User: What are the target and the starting design, and how do they fit together?
The target, a type 1 fimbrial protein from Morganellaceae: MKDFTIKLIDCPVDTTVAVRFGGTRDASDRDILAIDQVSGGATNVGIALFEKDAVSQIKLYDDSQDVQITGTEINLDYVARYKATDAATPGPANGSAVYSIQYK
The starting nanobody, numbered sequentially like the target: QVQLVESGGGLVQAGGSLRLSCTASGYTFSRYLMAWYRQAPGKERELVAAIYNDGTTNYADSVKGRFTISRDNTKNTVSLQMDSLKPEDTAVYYCNAARITFDSFGGDNFWGQGTQVTVSS

Predicted starting complex, target first:
């Protein structure tokens, strides 16, 4: 489990935002990210994304919960967890996501 | 060192068309979401269109059916074809590239300097 933060700068004040995450989907679970495919890498594991509470999953290509911006900068906090899709094997399990910001 | 350079803005009459282009350098373009945002004076910035690294697209409701986002990973460009333009489309349009990696907590959120689009009636 790993916390991560998206920092927004030069934001319009009193704006509501949400984040939509995307990327390469896991072959077995389309709601989570595939890890990078490298020699000797882990198998049967993907990366699931969550709200800050680490319980509310953010599915790929769905919007996160709305957050109201009260300043010109804001940190948006989320959680990434490895999720086994079958009997996982050890090894490197790096990954990435892409994202867009929904200003509401 | 990442650079995003927009082009194609200008003045056009209502009902007309423009094509915006954004050229990226200094990174692996194919690994990023590319997006167009716009902001008019006194208004909030809004997402206009996004194209994910897998080719999935997303559009604001106000532009669906009129705008088309595309990317060319071999030329490191993202384009926004804007048809049936309306005065309310007048804004500065910004190119954006965004990605996050989970091994270093490194997030990339790069913006161009913007290109003005003005639609007159």
């Amino acid at each position: 489990m790993k916390d991560f933060t998206i920092k927004l700068i030069d934001c319009p004040v009193d704006t509501t935002v949400a984040v939509r995450f995307g990327g390469t989907r896991d072959a077995s679970d389309r709601d989570i990210l595939a890890i990078d495919q490298v020699s000797g890498g882990a198998t049967n594991v993907g990366i699931a994304l969550f709200e800050k509470d680490a319980v509310s999953q953010i599915k790929l290509y769905d919007d996160s919960q709305d957050v109201q911006i009260t300043g010109t900068e804001i940190n948006l906090d989320y959680v990434a967890r490895y999720k086994a899709t079958d009997a996982a094997t050890p090894g490197p399990a790096n990954g990435s996501a892409v994202y867009s910001i929904q200003y509401k | 060192q990442v650079q995003l350079v927009e082009s194609g803005g200008g003045l056009v009459q209502a009902g007309g068309s423009l094509r915006l282009s954004c050229t990226a350098s200094g990174y692996t373009f194919s690994r990023y979401l590319m997006a167009w945002y716009r902001q008019a004076p006194g208004k909030e910035r809004e997402l206009v269109a996004a194209i994910y690294n897998d080719g999935t697209t997303n559009y604001a409701d106000s532009v669906k059916g009129r705008f088309t986002i595309s990317r060319d990973n071999t030329k490191n460009t993202v384009s926004l074809q804007m048809d049936s333009l309306k005065p309310e489309d007048t804004a500065v349009y910004y190119c954006n590239a965004a990605r996050i990696t989970f091994d270093s907590f490194g997030g990339d959120n790069f913006w161009g300097q913007g290109t003005q689009v003005t639609v007159s009636s």

Advisor: The binder's CDR3 lies along a target strand, making backbone hydrogen bonds to the target's Gly95 and Ala97. CDR1, CDR2 and framework residues cover the strand's continuation and its neighbors. All structures and binding changes here are computed, not measured.

User: Does p.Leu33Thr + p.Thr101Gly improve predicted affinity? The binder's Leu33 rests against the target's Val98, Tyr99 and Ser100, and its Thr101 against Ser96.

Advisor: No, predicted affinity drops. Thr33 reaches only the target's Val98, and Gly101 just grazes Gly95 and Ser96. Both smaller residues probably cover the strand less well.

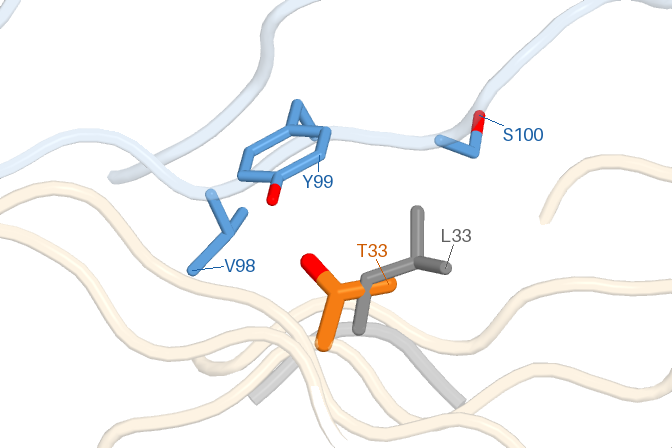
The p.Leu33Thr substitution near target Val98, Tyr99 and Ser100, with the old side chain gray, the new orange and target residues blue. Dashes in these pictures mark polar contacts in a single prediction; the text follows the consensus of the predictions, so the two can differ.

User: Is p.Tyr32Val + p.Tyr52Ser + p.Phe102Asn expected to hold the target more firmly? Binder Tyr32 brushes target Val98, while Tyr52 contacts Gly22, Tyr61 and Val98 and hydrogen-bonds to Ser100. Binder Phe102 fills a pocket including the target's Phe4, Leu33, Ile47, Leu49 and Ala80.

Advisor: No, far less firmly, the prediction says, and no reliable pose emerges. Polar asparagine probably suits that greasy pocket poorly, though three aromatic rings disappear together.

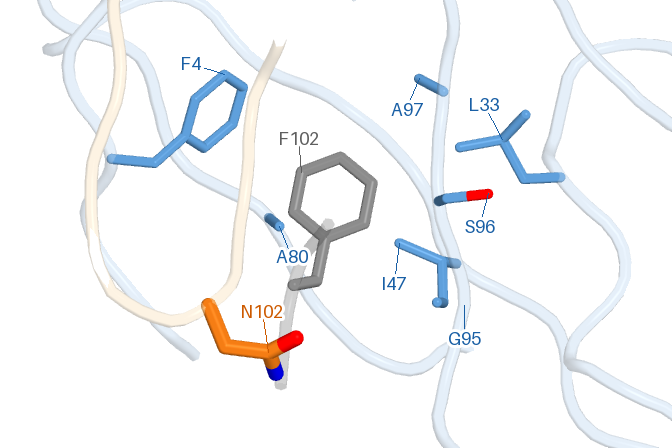
The p.Phe102Asn substitution, overlaid on the earlier pose, near target Phe4, Leu33, Ile47 and Ala80.

User: Is p.Arg31Leu predicted to bind better or worse? The binder's Arg31 only skims target Val98.

Advisor: Better; predicted binding improves, making this the running best. Leucine also only skims that valine, so the contacts don't explain the gain.

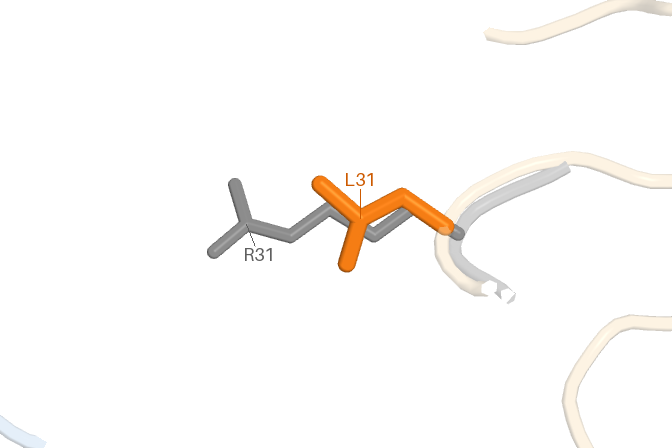
The p.Arg31Leu substitution, with no target residue close enough to draw.

User: Where does p.Thr56Ile + p.Asp103Lys stand? Binder Thr56 leans on target Tyr61, and Asp103 now lightly touches target Lys2 and Asn94.

Advisor: Behind the running best in predicted binding. Lys103 settles against target Asn94, but Ile56 hardly reaches Tyr61. The binder's Tyr52 and Asp54 lose their hydrogen bonds to target Ser100 and Tyr61, which may contribute.

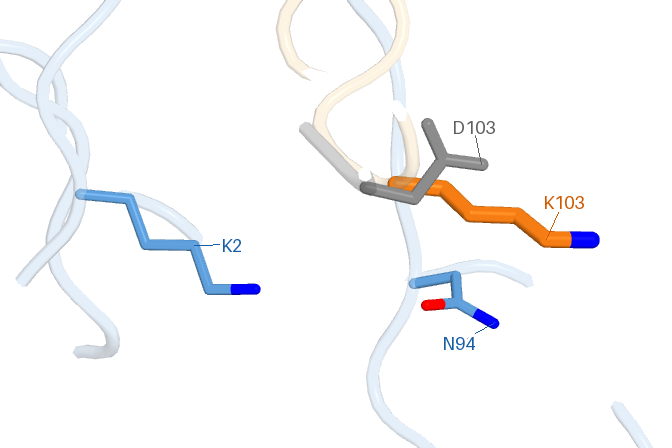
The p.Asp103Lys substitution near target Lys2 and Asn94.

User: Does p.Asp103Lys alone improve computed affinity, replacing that aspartate beside target Lys2 and Asn94?

Advisor: No, computed affinity drops. The new lysine contacts target Asn94, but swapping negative charge for positive near the target's Lys2 may be unfavorable in this background.

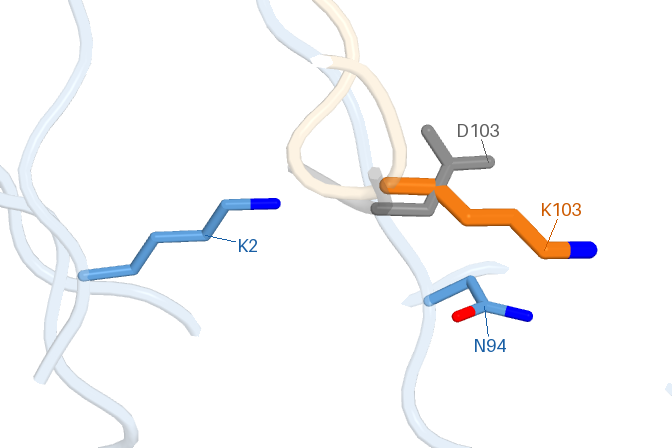
The p.Asp103Lys substitution beside target Lys2 and Asn94.

User: Is the target expected to be held more firmly with p.Ile100Pro + p.Phe102Met? Binder Ile100 contacts target Phe4, Ala97 and Tyr99 and pairs backbones with Ala97; Phe102 occupies the pocket.

Advisor: No, it is predicted to be held far less firmly, with no trustworthy pose. Proline lacks the amide hydrogen used in strand pairing, and methionine may fill the pocket less well. Either could be responsible.

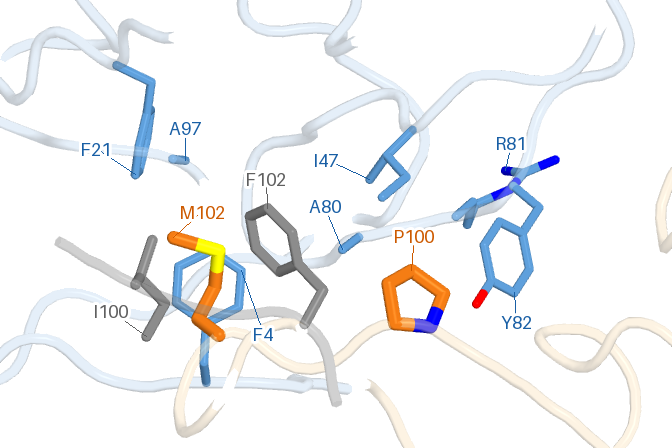
The p.Phe102Met and p.Ile100Pro substitutions near target Phe4, Ile47, Ala80 and Ala97.

User: Is p.Asp54Ser + p.Ile100Val better or worse? Binder Asp54 hydrogen-bonds to target Tyr61, and Ile100 lies against Phe4, Ala97 and Tyr99.

Advisor: Neither; predicted binding is about the same, so the running best stays. Val100, also beta-branched and nonpolar, keeps isoleucine's contacts and backbone bond. Ser54 loses steady contact and binder Tyr52 loses its hydrogen bond, suggesting these CDR2 bonds are dispensable.

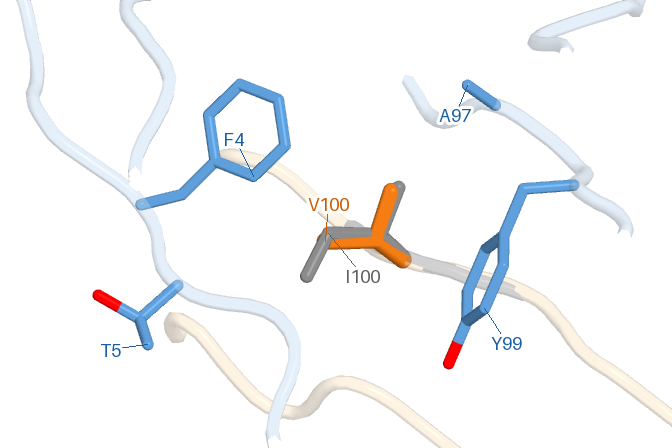
The p.Ile100Val substitution near target Phe4, Thr5, Ala97 and Tyr99.

User: How does p.Thr101Ser + p.Asp103Lys + p.Gly107Ala compare? Binder Thr101 contacts target Ser96, Asp103 grazes Lys2 and Asn94, and Gly107 has no steady partner.

Advisor: It is predicted to come out ahead, and all three substitutions carry forward. Ala107 reaches target Ile6, Lys103 meets Asn94, and Ser101 brushes Gly95 and Ser96, while binder Phe102 loses a backbone bond to Lys2. Since the lysine hurt alone, alanine's new nonpolar contact is a plausible explanation, though no variant isolates it.

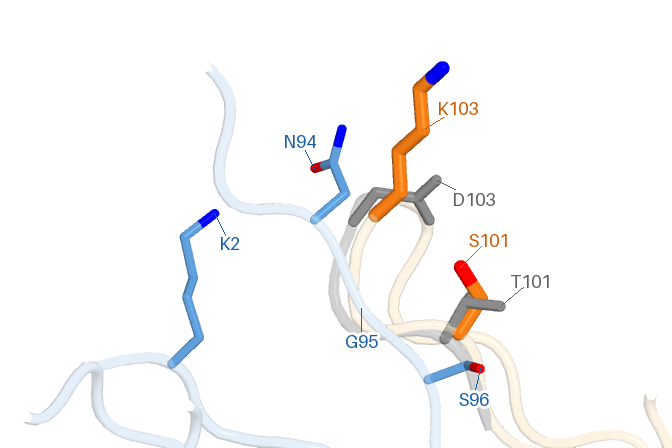
The p.Asp103Lys and p.Thr101Ser substitutions near target Lys2, Asn94, Gly95 and Ser96.

User: Does p.Thr56Ile + p.Lys103Asp + p.Asp108Tyr raise modelled affinity? Binder Thr56 touches target Tyr61, Lys103 touches Asn94, and Asp108 makes a backbone hydrogen bond to Tyr99.

Advisor: No, modelled affinity falls. Ile56 and Asp103 keep those partners, but Tyr108 only grazes target Tyr99, and binder Arg99 leaves Val98. Losing the hydrogen bond may outweigh anything the restored aspartate offers.

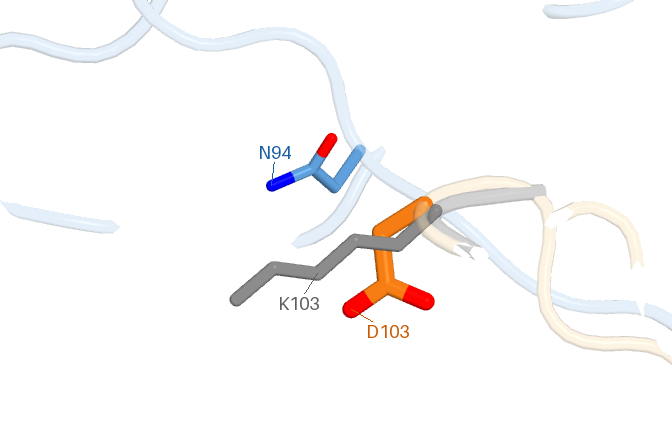
The p.Lys103Asp substitution near target Asn94.

User: Is p.Thr57Pro expected to give a firmer hold? Binder Thr57 makes no lasting target contact.

Advisor: No, the predicted hold is about as firm, and the variant is not kept. Proline makes no steady contact either. The binder's Tyr52 and Asp54 hydrogen bonds vanish, as does Asn53's contact with target Val98, again suggesting some slack in CDR2.

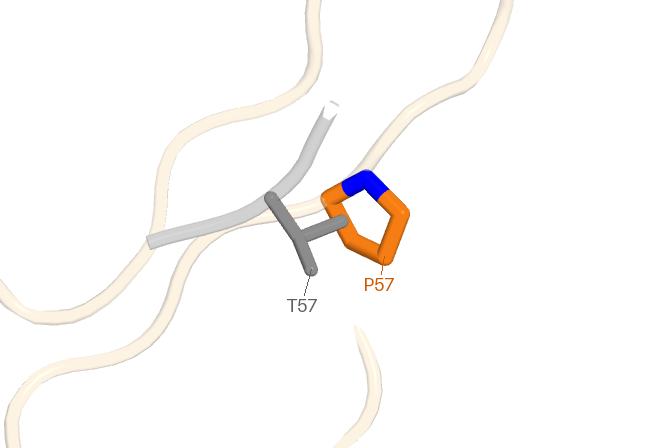
The p.Thr57Pro substitution, with no target residue near enough to draw.

User: Is p.Leu33Gln + p.Tyr52Val + p.Phe102Met predicted to bind better or worse? Binder Leu33 covers target Val98 through Ser100, Tyr52 spans Gly22, Tyr61, Val98 and Ser100, and Phe102 fills the pocket.

Advisor: Much worse, by prediction. Gln33 keeps target Val98 and hydrogen-bonds to Tyr99's backbone, but Val52 retains only Val98, and Met102 misses Leu49, Ala80 and Ala97. Binder Asn109 gains target Tyr99 while further CDR2 contacts disappear. The new contacts probably cannot replace so much lost packing.

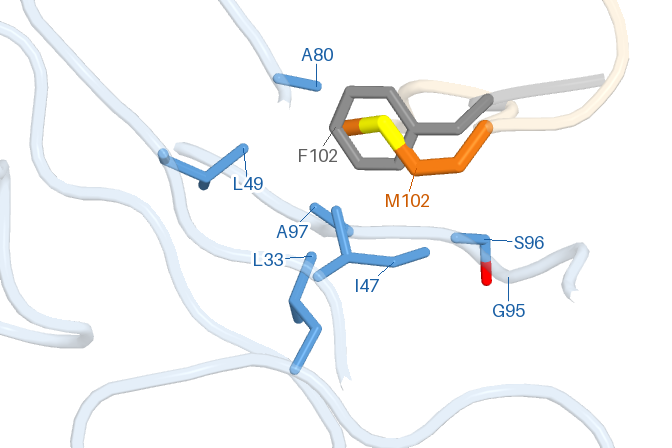
The p.Phe102Met substitution near target Leu33, Ile47, Leu49 and Ala80.

User: Where does p.Phe105Tyr stand? Binder Phe105 lies against target Lys2.

Advisor: Level with the running best in the prediction, so phenylalanine stays. Tyrosine keeps the same contact, and its hydroxyl seems to add nothing. Binder Asn53 leaves target Val98 and Arg99 loses a hydrogen bond to Ser96, without evident cost.

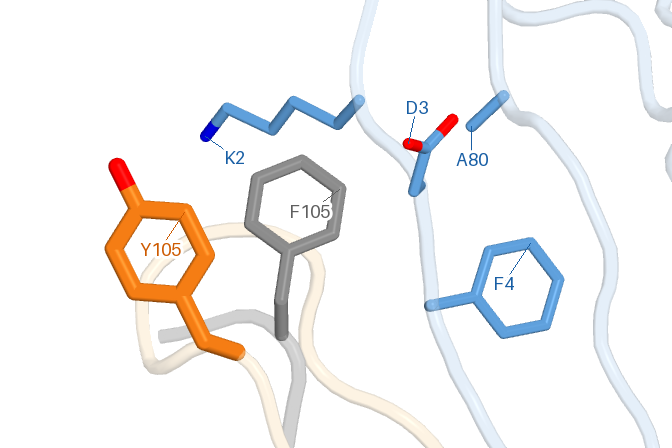
The p.Phe105Tyr substitution near target Lys2, Asp3, Phe4 and Ala80.

User: Does p.Leu31Tyr + p.Leu33Phe + p.Ala107Lys improve computed affinity? Binder Leu31 skims target Val98, Leu33 covers Val98 through Ser100, and Ala107 touches Ile6.

Advisor: No, predicted affinity drops sharply. Tyr31 has no steady contact, Phe33 misses target Ser100, and Lys107 trades Ile6 for a hydrogen bond to Thr5's backbone. Binder Tyr37 stops packing against target Ile101 and Asp108 loses its bond, while other contacts form. The bulkier residues may shift the fit along the strand.

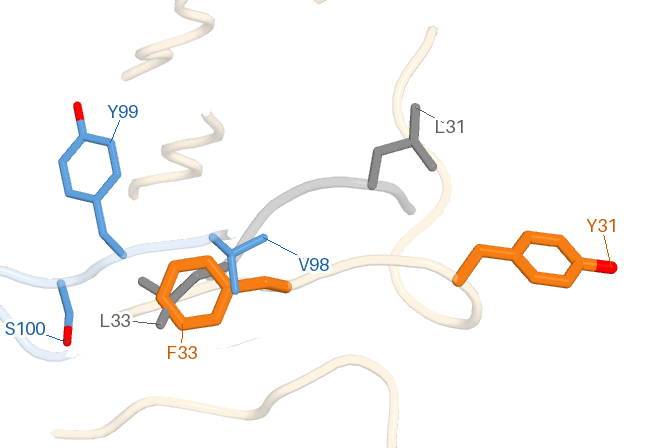
The p.Leu33Phe and p.Leu31Tyr substitutions near target Val98, Tyr99 and Ser100.

User: Is p.Phe105Leu + p.Gly106Thr expected to grip the target more firmly? Binder Phe105 contacts target Lys2, and Gly106 touches nothing consistently.

Advisor: Yes, more firmly in the prediction, and this becomes the running best. Leu105 keeps target Lys2, Thr106 finds no steady partner, and binder Arg99 loses its bond to Ser96. The contacts don't account for the gain; replacing glycine might stiffen the loop.

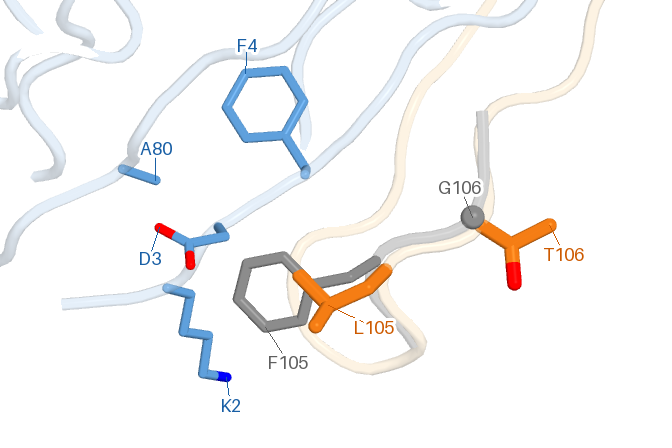
The p.Phe105Leu and p.Gly106Thr substitutions near target Lys2, Asp3, Phe4 and Ala80.

User: Is p.Phe102Val better or worse? Binder Phe102 fills the pocket, with backbone bonds to target Lys2 and Gly95.

Advisor: Far worse; predicted binding falls steeply. Valine keeps the bond to target Gly95 but reaches only that residue and Ile47. This lone substitution suggests that being nonpolar is not enough: the side chain must fill the cavity.

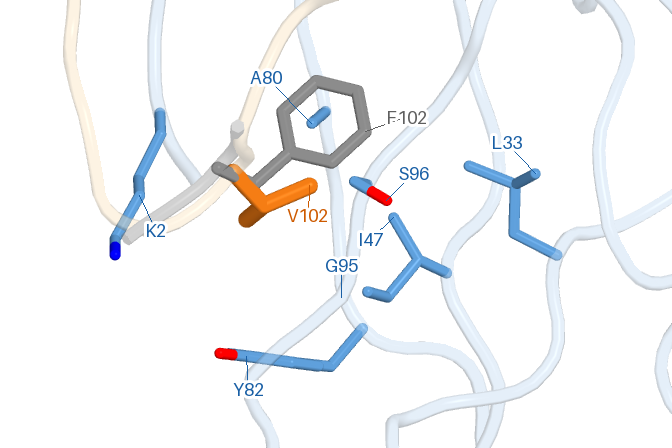
The p.Phe102Val substitution near target Leu33, Ile47, Ala80 and Gly95.

User: How does p.Ser101Lys + p.Phe102Leu compare? Binder Ser101 brushes target Gly95 and Ser96, next to Phe102 in the pocket.

Advisor: It falls behind in predicted binding. Lys101 makes the same light contacts, and binder Ile100 gains target Ile6 and Tyr99. Leu102 keeps both backbone bonds but misses target Leu33, Leu49 and Ala97, so it probably fills the pocket only partly.

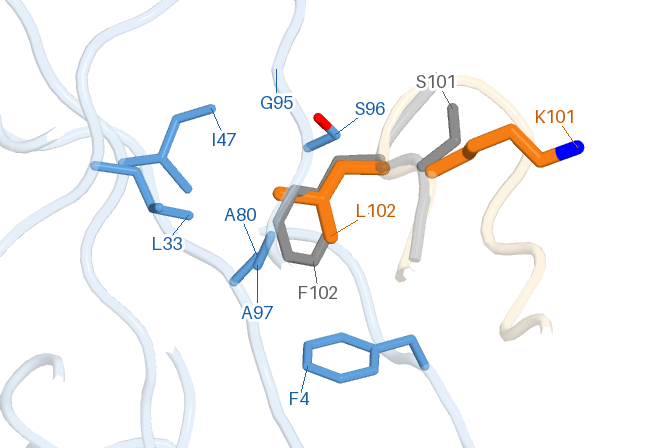
The p.Phe102Leu and p.Ser101Lys substitutions near target Phe4, Leu33, Ile47 and Ala80.

User: Does p.Tyr32Ser + p.Phe102Tyr + p.Asn109Glu increase modelled affinity? Binder Tyr32 grazes target Val98, Phe102 sits in the pocket, and Asn109 skims Lys7, Leu8 and Tyr99.

Advisor: No, predicted affinity plunges, and there is no dependable pose. Burying tyrosine's hydroxyl among nonpolar residues could be costly, although the other substitutions may share the blame.

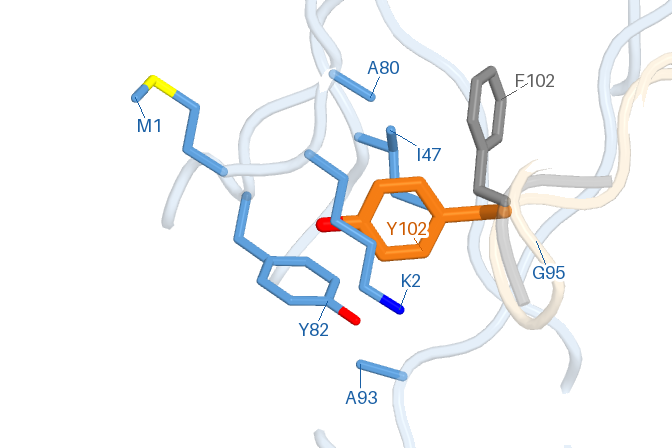
The p.Phe102Tyr substitution near target Lys2, Ile47, Ala80 and Tyr82.

User: Which design is best overall?

Advisor: The one carrying p.Arg31Leu + p.Thr101Ser + p.Asp103Lys + p.Phe105Leu + p.Gly106Thr + p.Gly107Ala. It is predicted to bind far better than the starting design, with a confidently modelled interface.
Its sequence: QVQLVESGGGLVQAGGSLRLSCTASGYTFSLYLMAWYRQAPGKERELVAAIYNDGTTNYADSVKGRFTISRDNTKNTVSLQMDSLKPEDTAVYYCNAARISFKSLTADNFWGQGTQVTVSS

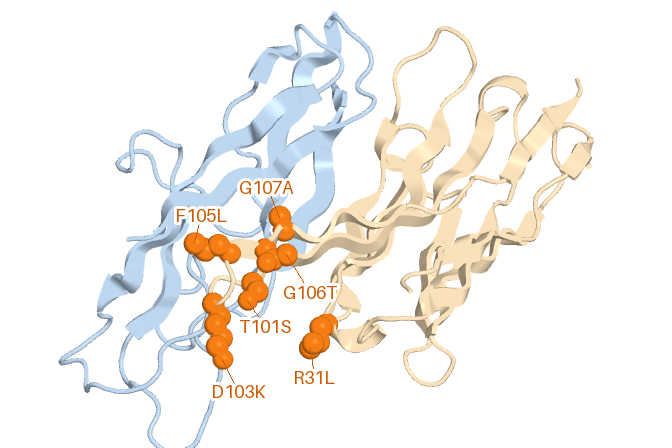
The final complex, with the target pale blue, the binder pale orange and side chains that differ from the start as orange spheres.

User: What does this target want from a binder?

Advisor: Above all, the predictions favor phenylalanine at binder position 102, filling the target's nonpolar pocket, with CDR3 backbone bonds to target Gly95 and Ala97. Binder position 100 suits isoleucine or valine. Further along, the favored design keeps binder Leu33 and Tyr52 over target Val98, framework Tyr37 and Arg45 against target Tyr103, and Asp108 bonded to target Tyr99, though none was tested alone.

The predicted gains lie at the edges: leucine at binder position 31 and, within combinations, alanine at 107 and leucine and threonine at 105 and 106. Lysine at 103 is unfavorable alone, and individual CDR2 hydrogen bonds seem expendable. The predictions argue against smaller or more polar residues at 102 and, less directly, against proline at 100 or replacing the binder's Leu33 or Tyr52.